Designing a minibinder against deoxyuridine 5'-triphosphate nucleotidohydrolase

The target sequence: MRLRFVRLSEHATAPTRGSSQAAGYDLYSACDYTVPSMEKAIVKTDIQIALPSGCYGRVAPRSGLAAKHFIDVGAGVIDEDYRRNVGVILFNFGKEKFKVKKGDPIAQLICERIFLSRNRRSSSVG

The starting binder, 65 residues long: SEEKKERLVFEYLKEARRLFYRLERKVNPGAKPGSSPSEIFKKYPEEFKAFKKKAEEVFEKIMKQ

Backbone model:
């Protein structure tokens, strides 16, 4: 099961498989940003994704940013048919401004399949 | 200790996240797409200001670890 993606600009960094339990892809910033204390920024990845059939995506925080920099990530579920530029919402709940550089890892995308032990999906009827 | 400091940070972020989602629900009662978190904080400046005051108190505790 592989994440399909398209780079929407030369500034995009391809999502990479995280070291976690086979589910996470690192998402990277396409631009420089400064997030002041108690503010937020929408960080563009310049990546368009196509999730595998029967999967959904979840944008989740990277624990290092949370613990060290007081950065929280806006939770988001990405439906299978989502085709827009993936944006990551960063909240700075710290006292110092936080700088994001182009190419920085800023969140993880967790792709999950629905595994149903006994469910026969009839929604596949065309 | 570092473990205590990290625990305080995670508890603080949990409260911050809860405030954000509570206010987002008020701005977005029909689960309408397009609302941004920045718009939410602009619409509730007094709640955001009160949260920032509490945040200063928490940061003082964290810095003393």
């Amino acid at each position: 099961m592989r994440l399909r993606f398209v780079r929407l600009s030369e500034h995009a960094t391809a999502p990479t498989r995280g070291s976690s339990q086979a589910a996470g892809y690192d998402l990277y910033s396409a631009c420089d940003y400064t997030v002041p204390s108690m503010e937020k920024a929408i960080v563009k990845t310049d990546i368009q994704i196509a999730l595998p059939s029967g999967c959904y995506g979840r944008v989740a925080p990277r624990s290092g940013l949370a613990a060290k920099h007081f950065i929280d990530v806006g939770a988001g579920v990405i439906d299978e048919d989502y085709r827009r530029n993936v944006g990551v919402i960063l909240f700075n709940f710290g006292k110092e401004k936080f700088k994001v550089k182009k190419g920085d890892p800023i969140a993880q995308l967790i792709c999950e399949r629905i595994f149903l032990s006994r469910n026969r999906r009839s929604s596949s009827v065309g | 200790s570092e473990e205590k400091k990290e625990r305080l940070v995670f508890e603080y972020l949990k409260e911050a996240r809860r405030l954000f989602y509570r206010l987002e629900r008020k701005v977005n009662p029909g689960a309408k797409p397009g609302s941004s978190p920045s718009e939410i904080f602009k619409k509730y400046p007094e709640e955001f200001k009160a949260f920032k005051k509490k945040a200063e108190e928490v940061f003082e505790k964290i810095m003393k670890q």

The site on this enzyme combines an aromatic surface, formed by Phe70, Phe91 and Phe93, with the small helical residues Ser63, Ala66 and Ala67. Its strands also present Met38 and the charged Glu39, Lys40 and Asp72. The binder starts with its first helix across the aromatic surface, supported by a loop and two more helices.

Every structure here is computed, and every gain, loss or tie is a computational estimate rather than a measurement. Each candidate is made from the best design so far, the incumbent, and compared with it.

Is there any predicted binding penalty from Leu13Met? Yes, a penalty. In the binder's first helix, Leu13 rests against the target's Ala66, Phe70 and Phe93. With methionine, the binder cannot be placed confidently, so there are no new contacts to read. Perhaps branched leucine fills this space better than a flexible, unbranched chain. Leu13 stays.

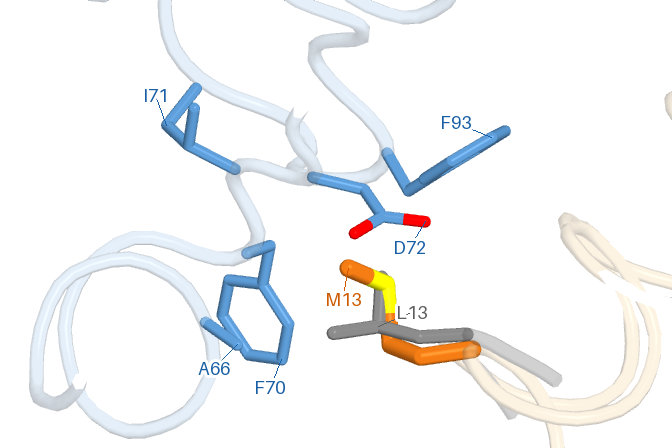
Leu13Met near the target's Ala66, Phe70 and Phe93, with the old side chain gray, the new one orange and target residues blue. The close-ups each come from a single predicted structure, whose polar contacts are dashed; the discussion ignores those that don't recur across predictions.

Suppose we claim that the Phe20Tyr variant and the incumbent bind about equally. True or false? False; the variant is predicted to bind better. Both rings lie against the target's Phe91 from the first helix. Tyrosine adds a hydroxyl, which may suit a partly exposed position, but the unchanged contact does not explain the gain. This candidate becomes the incumbent.

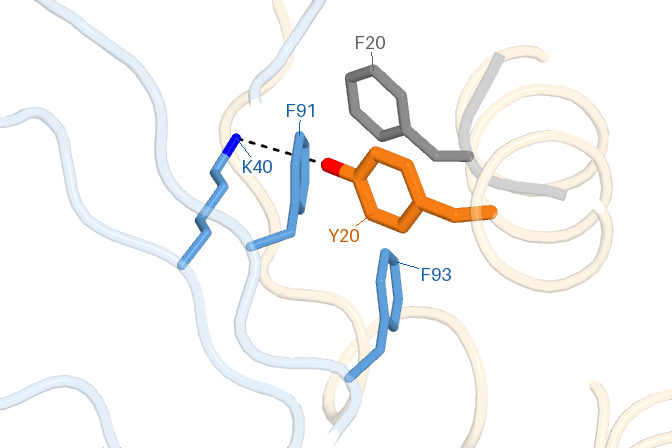
Phe20Tyr with the target's Lys40, Phe91 and Phe93.

If the incumbent acquired Val9Ala, which way would predicted binding move? Probably nowhere. Alanine, earlier in the same helix, touches the target's Ala67 and Phe70 just as valine does, and the binder's Phe10 picks up the target's Ser63. A methyl group seems sufficient here, but a tie leaves the incumbent in place.

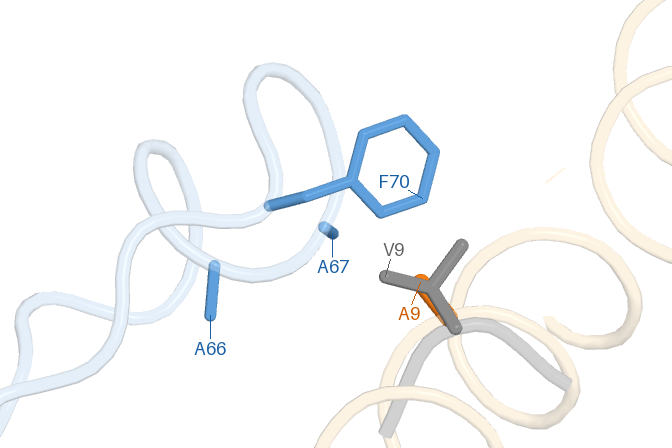
Val9Ala with the target's Ala66, Ala67 and Phe70.

What is your verdict on Tyr12His+Ala16Ile: help, hindrance or neither? A large hindrance, by prediction. In the first helix, Tyr12 packs against the target's Phe70 and Phe93 and hydrogen-bonds to the backbone of Phe93. The shorter histidine keeps only Phe70, while isoleucine meets Phe93 as alanine did. The lost tyrosine contacts are a plausible cause, but crowding by isoleucine could also contribute. Neither is kept.

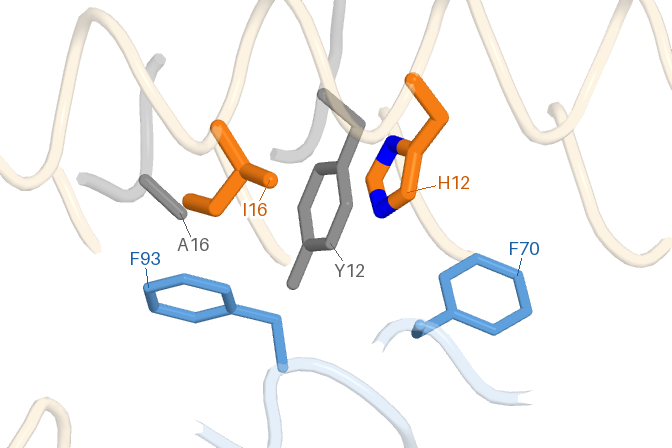
Tyr12His+Ala16Ile with the target's Phe70 and Phe93.

Is predicted binding diminished in the Pro37Ser variant? No; it is enhanced. The binder's loop proline lies against the target's Met38, Glu39, Phe91 and Phe93, whereas serine only grazes Lys40. Elsewhere, the binder's Arg17 gains Phe91 and Phe93, and its Tyr20 gains Lys40, although some contacts with the target's Ala67, Asp72 and Glu39 disappear. Removing the rigid proline may let the first helix settle more favorably. Ser37 is carried forward.

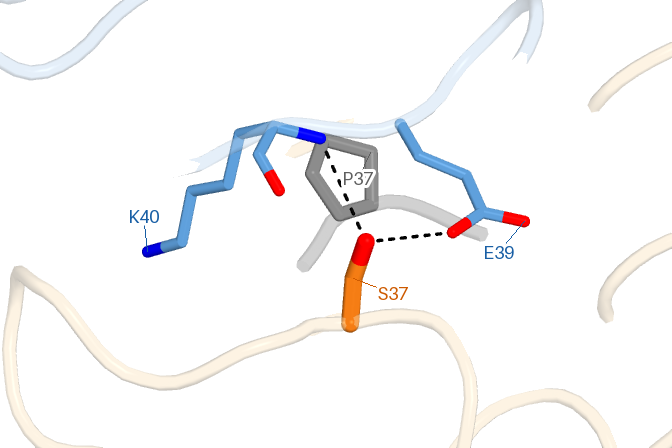
Pro37Ser with the target's Glu39 and Lys40, the old binder laid onto the new pose.

In which direction does computed affinity move with Val9Leu? Downward. The binder's Val9 now touches only the target's Phe70, and leucine reaches Ala67 as well. Touching more of the target is no guarantee of a better fit. Since alanine is tolerated here, a reasonable inference is that leucine is too bulky for the gap. The incumbent stands.

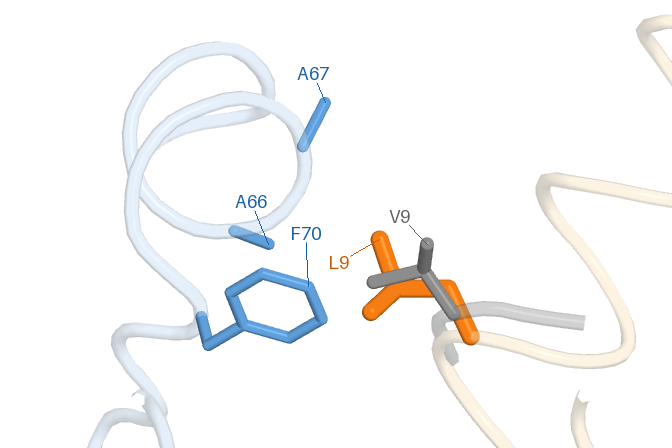
Val9Leu with the target's Ala66, Ala67 and Phe70.

Does Phe59Leu carry a predicted binding penalty? None, and no bonus either. In the third helix, Phe59 leans on the target's Phe70, which leucine hardly reaches. Meanwhile the binder's Ala55 gains the target's Met38. Either the ring contributes little or the new contact compensates. Phe59 remains.

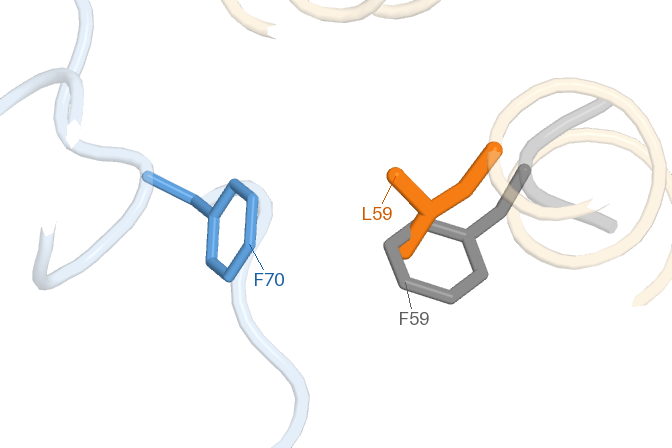
Phe59Leu with the target's Phe70.

True or false: Val9Ala+Arg17Lys binds about as well as the incumbent? False; it is predicted to bind better. In the first helix, Lys17 preserves arginine's salt bridge to the target's Asp72 and its packing on Phe91 and Phe93, and adds a hydrogen bond to the backbone of Val73. Ala9 touches the target's Ala67 as well as Phe70, and the binder's Phe10 reaches Ser63.

Val9Ala alone was neutral, which makes lysine the tempting explanation, but that comparison preceded Pro37Ser, so we cannot divide the credit. Both substitutions enter the incumbent.

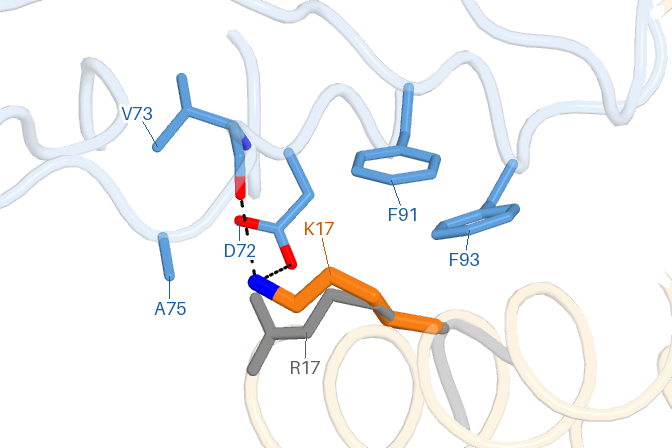
Arg17Lys with the target's Asp72, Val73, Phe91 and Phe93.

Imagine the incumbent taking on Lys17His+Phe48Ser. Where would predicted binding go? Downward, most likely. Histidine, shorter and usually uncharged, still meets the target's Phe91 and Phe93, but trades the Asp72 salt bridge for a hydrogen bond and loses Val73. In the third helix, serine gives up Phe48's contact with the target's Met38. New contacts from the binder's Ser37 and Phe41 apparently fall short of compensating. Either substitution could be responsible, and both are dropped.

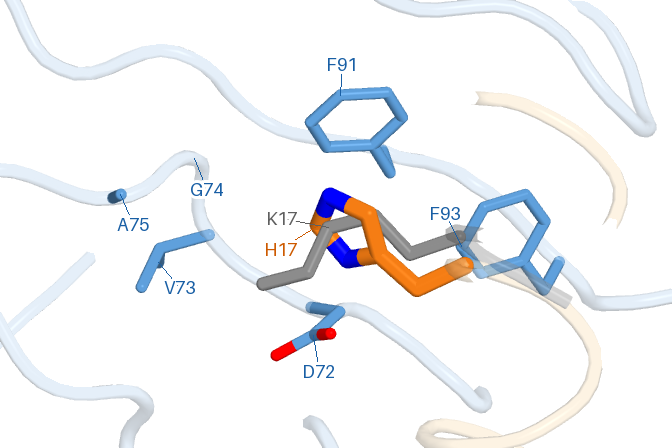
Lys17His with the target's Asp72, Val73, Phe91 and Phe93.

Would you call Ala9Phe+Lys52Met a help, a hindrance or neither? The prediction is a severe hindrance. The binder's Ala9 fits against the target's Ala67 and Phe70, and Lys52, in the third helix, lies along Met38. After the changes, no reliable binding arrangement emerges. An oversized ring at position 9 would agree with the leucine result, though methionine's share is unknown. The incumbent is retained.

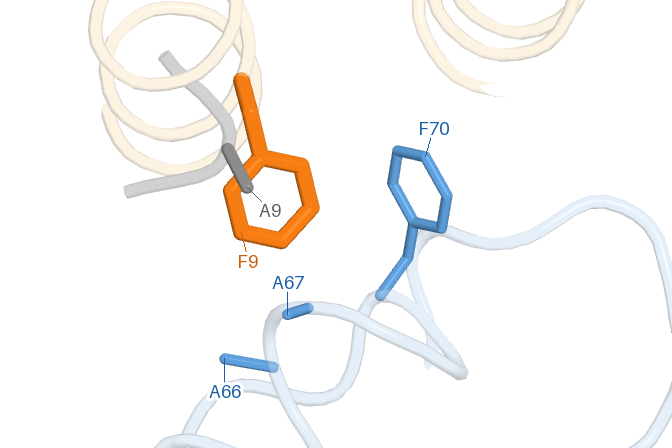
Ala9Phe with the target's Ala66, Ala67 and Phe70.

Does Glu6Lys diminish modelled binding? No, it is undiminished, and about the same as before. Near the start of the first helix, either side chain brushes the target's Ala67. That neighbor is uncharged, which may be why reversing the charge matters so little. Glu6 stays.

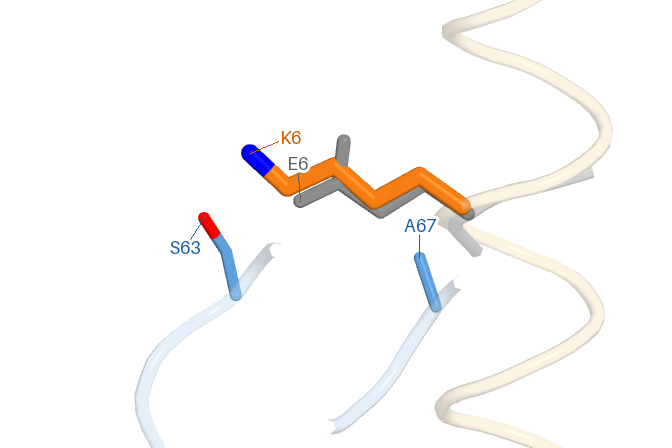
Glu6Lys with the target's Ser63 and Ala67.

Which way does predicted affinity move with Phe10Asn+Tyr12Met? Sharply downward. The binder's Phe10 covers the target's Ser63 and Ala66, while Tyr12 holds Phe70 and Phe93. Without these rings the binder sits differently, with Asn10 hydrogen-bonded to the target's Lys40 and Met12 against Phe91. The rings may together fix the first helix in position, but their effects are not separated here. The candidate is set aside.

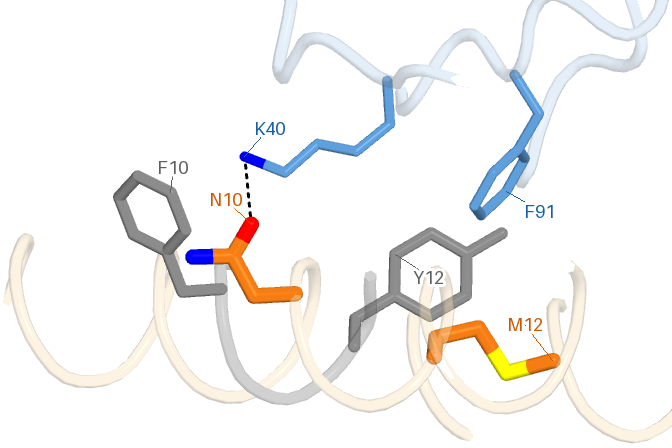
Phe10Asn+Tyr12Met with the target's Lys40 and Phe91, the old binder laid onto the new pose.

Should we expect a binding penalty from Tyr20Lys? Yes, the prediction shows one. The binder's Tyr20 now spans the target's Lys40, Phe91 and Phe93, and lysine keeps only the phenylalanines. Nearby, the binder's Lys17 loses Phe91 and its bond to Val73, and a new salt bridge from the binder's Glu60 to the target's Lys95 does not rescue matters. A broad, neutral ring probably suits this spot better than a positive charge near Lys40. Tyr20 is kept.

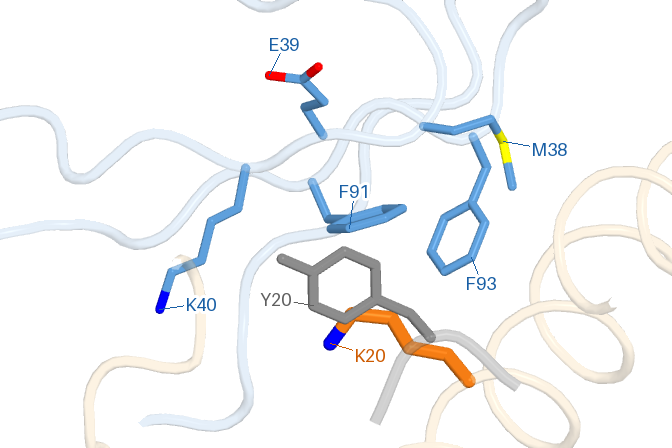
Tyr20Lys with the target's Lys40, Phe91 and Phe93.

The next claim is that Tyr21Leu and the incumbent bind about equally. Is it true? True, as computed. Tyr21, in the first helix, packs against the target's Phe91, while leucine scarcely touches it. The binder's Pro33 gains a backbone hydrogen bond to the target's Lys40, and its Ser38 loses one to Glu39. This ring appears less important than its neighbor at position 20. The incumbent is unchanged.

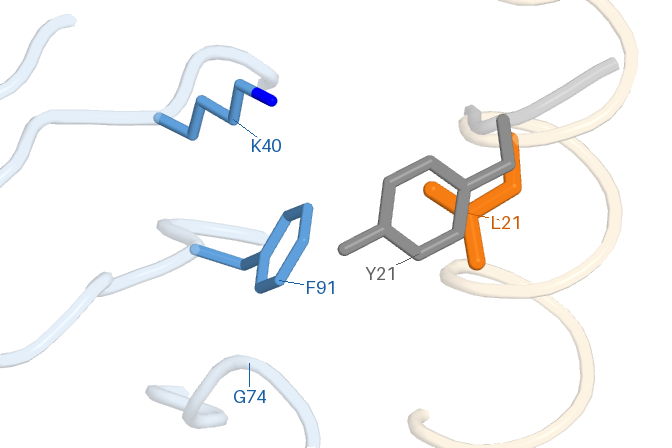
Tyr21Leu with the target's Lys40, Gly74 and Phe91.

Were the incumbent to acquire Glu24Lys+Gly34Ala, how would predicted binding respond? It would most likely fall. Glu24, in the first helix, forms a salt bridge with the target's Lys40; lysine puts two positive charges close together instead. In the loop, glycine only skims the target's Lys40, Ile42 and Ile89, and alanine skims just Lys40. Repulsion is the natural suspect, although alanine could also restrict the loop. Neither is adopted.

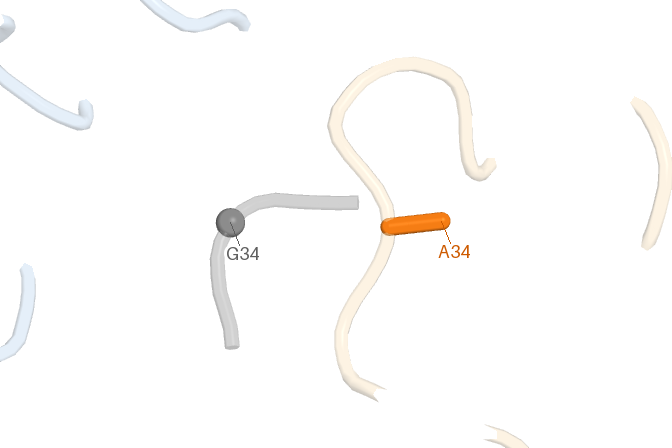
Gly34Ala, with the old binder laid onto the new pose and no target residue close enough to be drawn.

And your verdict on Tyr12Leu: help, hindrance or neither? A major predicted hindrance. Tyrosine's packing on the target's Phe70 and Phe93 and its backbone hydrogen bond all vanish, and leucine finds no stable partner. The binder's Phe10 also loses the target's Ser63, and its Lys52 loses Met38. This time position 12 is isolated, and a hydrophobic side chain alone does not suffice. Together with the histidine and methionine candidates, this suggests a need for tyrosine's reach, ring and hydroxyl in some combination. Tyr12 stays.

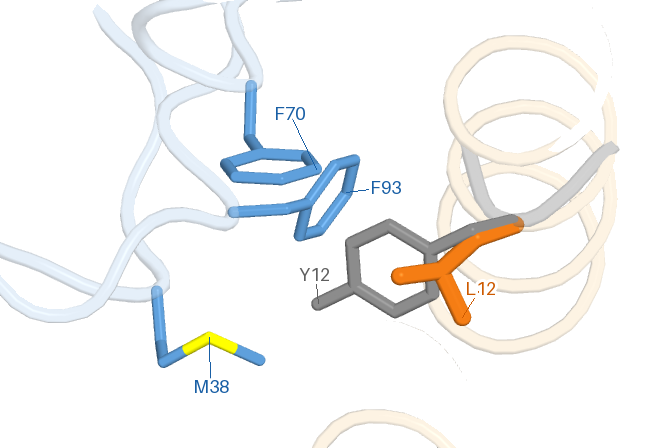
Tyr12Leu with the target's Met38, Phe70 and Phe93.

Is computed binding diminished by Gly34Ser? No, it holds about level. The loop serine just grazes the target's Ile42. The binder's Pro33, Ser35 and Ser37 gain hydrogen bonds with the target's Lys40, while its Ser38 loses the one to Glu39. Tolerance of a small side chain here strengthens the suspicion against Glu24Lys, without proving it. The incumbent keeps its place.

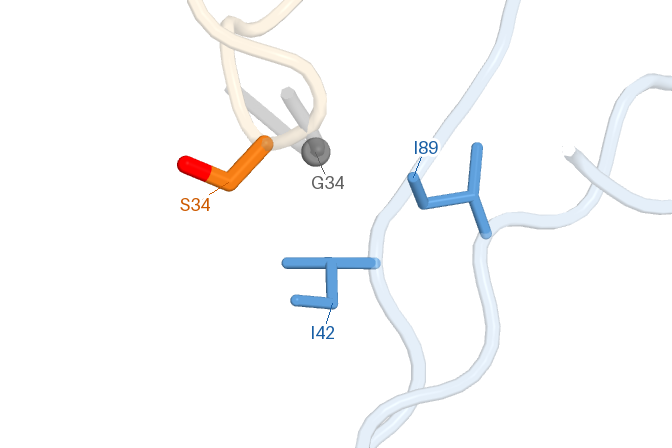
Gly34Ser with the target's Ile42 and Ile89.

The best design overall carries Val9Ala+Arg17Lys+Phe20Tyr+Pro37Ser. It is predicted to bind far better than the starting binder, with a confidently modelled interface.

Its sequence is: SEEKKERLAFEYLKEAKRLYYRLERKVNPGAKPGSSSSEIFKKYPEEFKAFKKKAEEVFEKIMKQ

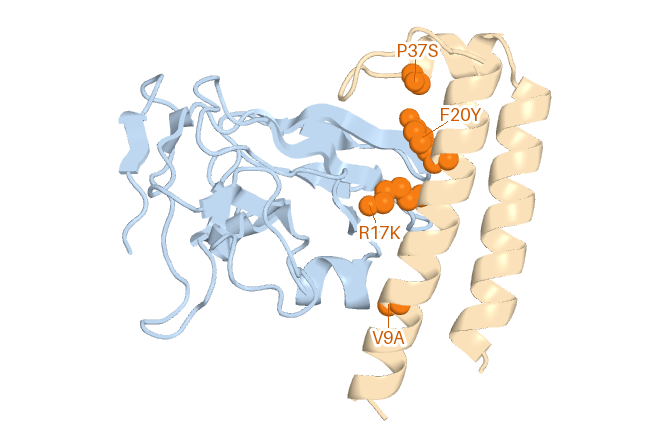
The final complex, with the target pale blue, the binder pale orange and side chains that differ from the start shown as orange spheres.

So what does this target want? The predictions favor a first helix laid closely across its Phe70, Phe91 and Phe93. On the binder, they favor tyrosine at 12 for packing and a backbone hydrogen bond, leucine at 13, and tyrosine at 20 beside the target's Lys40. They favor a small residue at 9, paired with lysine at 17 to reach the target's Asp72 and Val73, and serine over proline at loop position 37.

With less certainty, because these were changed only in pairs, they favor keeping the binder's Phe10 and Ala16, its Glu24 opposite the target's Lys40, and its Phe48 and Lys52 against the target's Met38. Binder positions 6, 21, 34 and 59 each tolerate a substitution without predicted gain. The predictions disfavor bulk at 9, replacing Tyr12 or Leu13, and placing positive charge near the target's Lys40.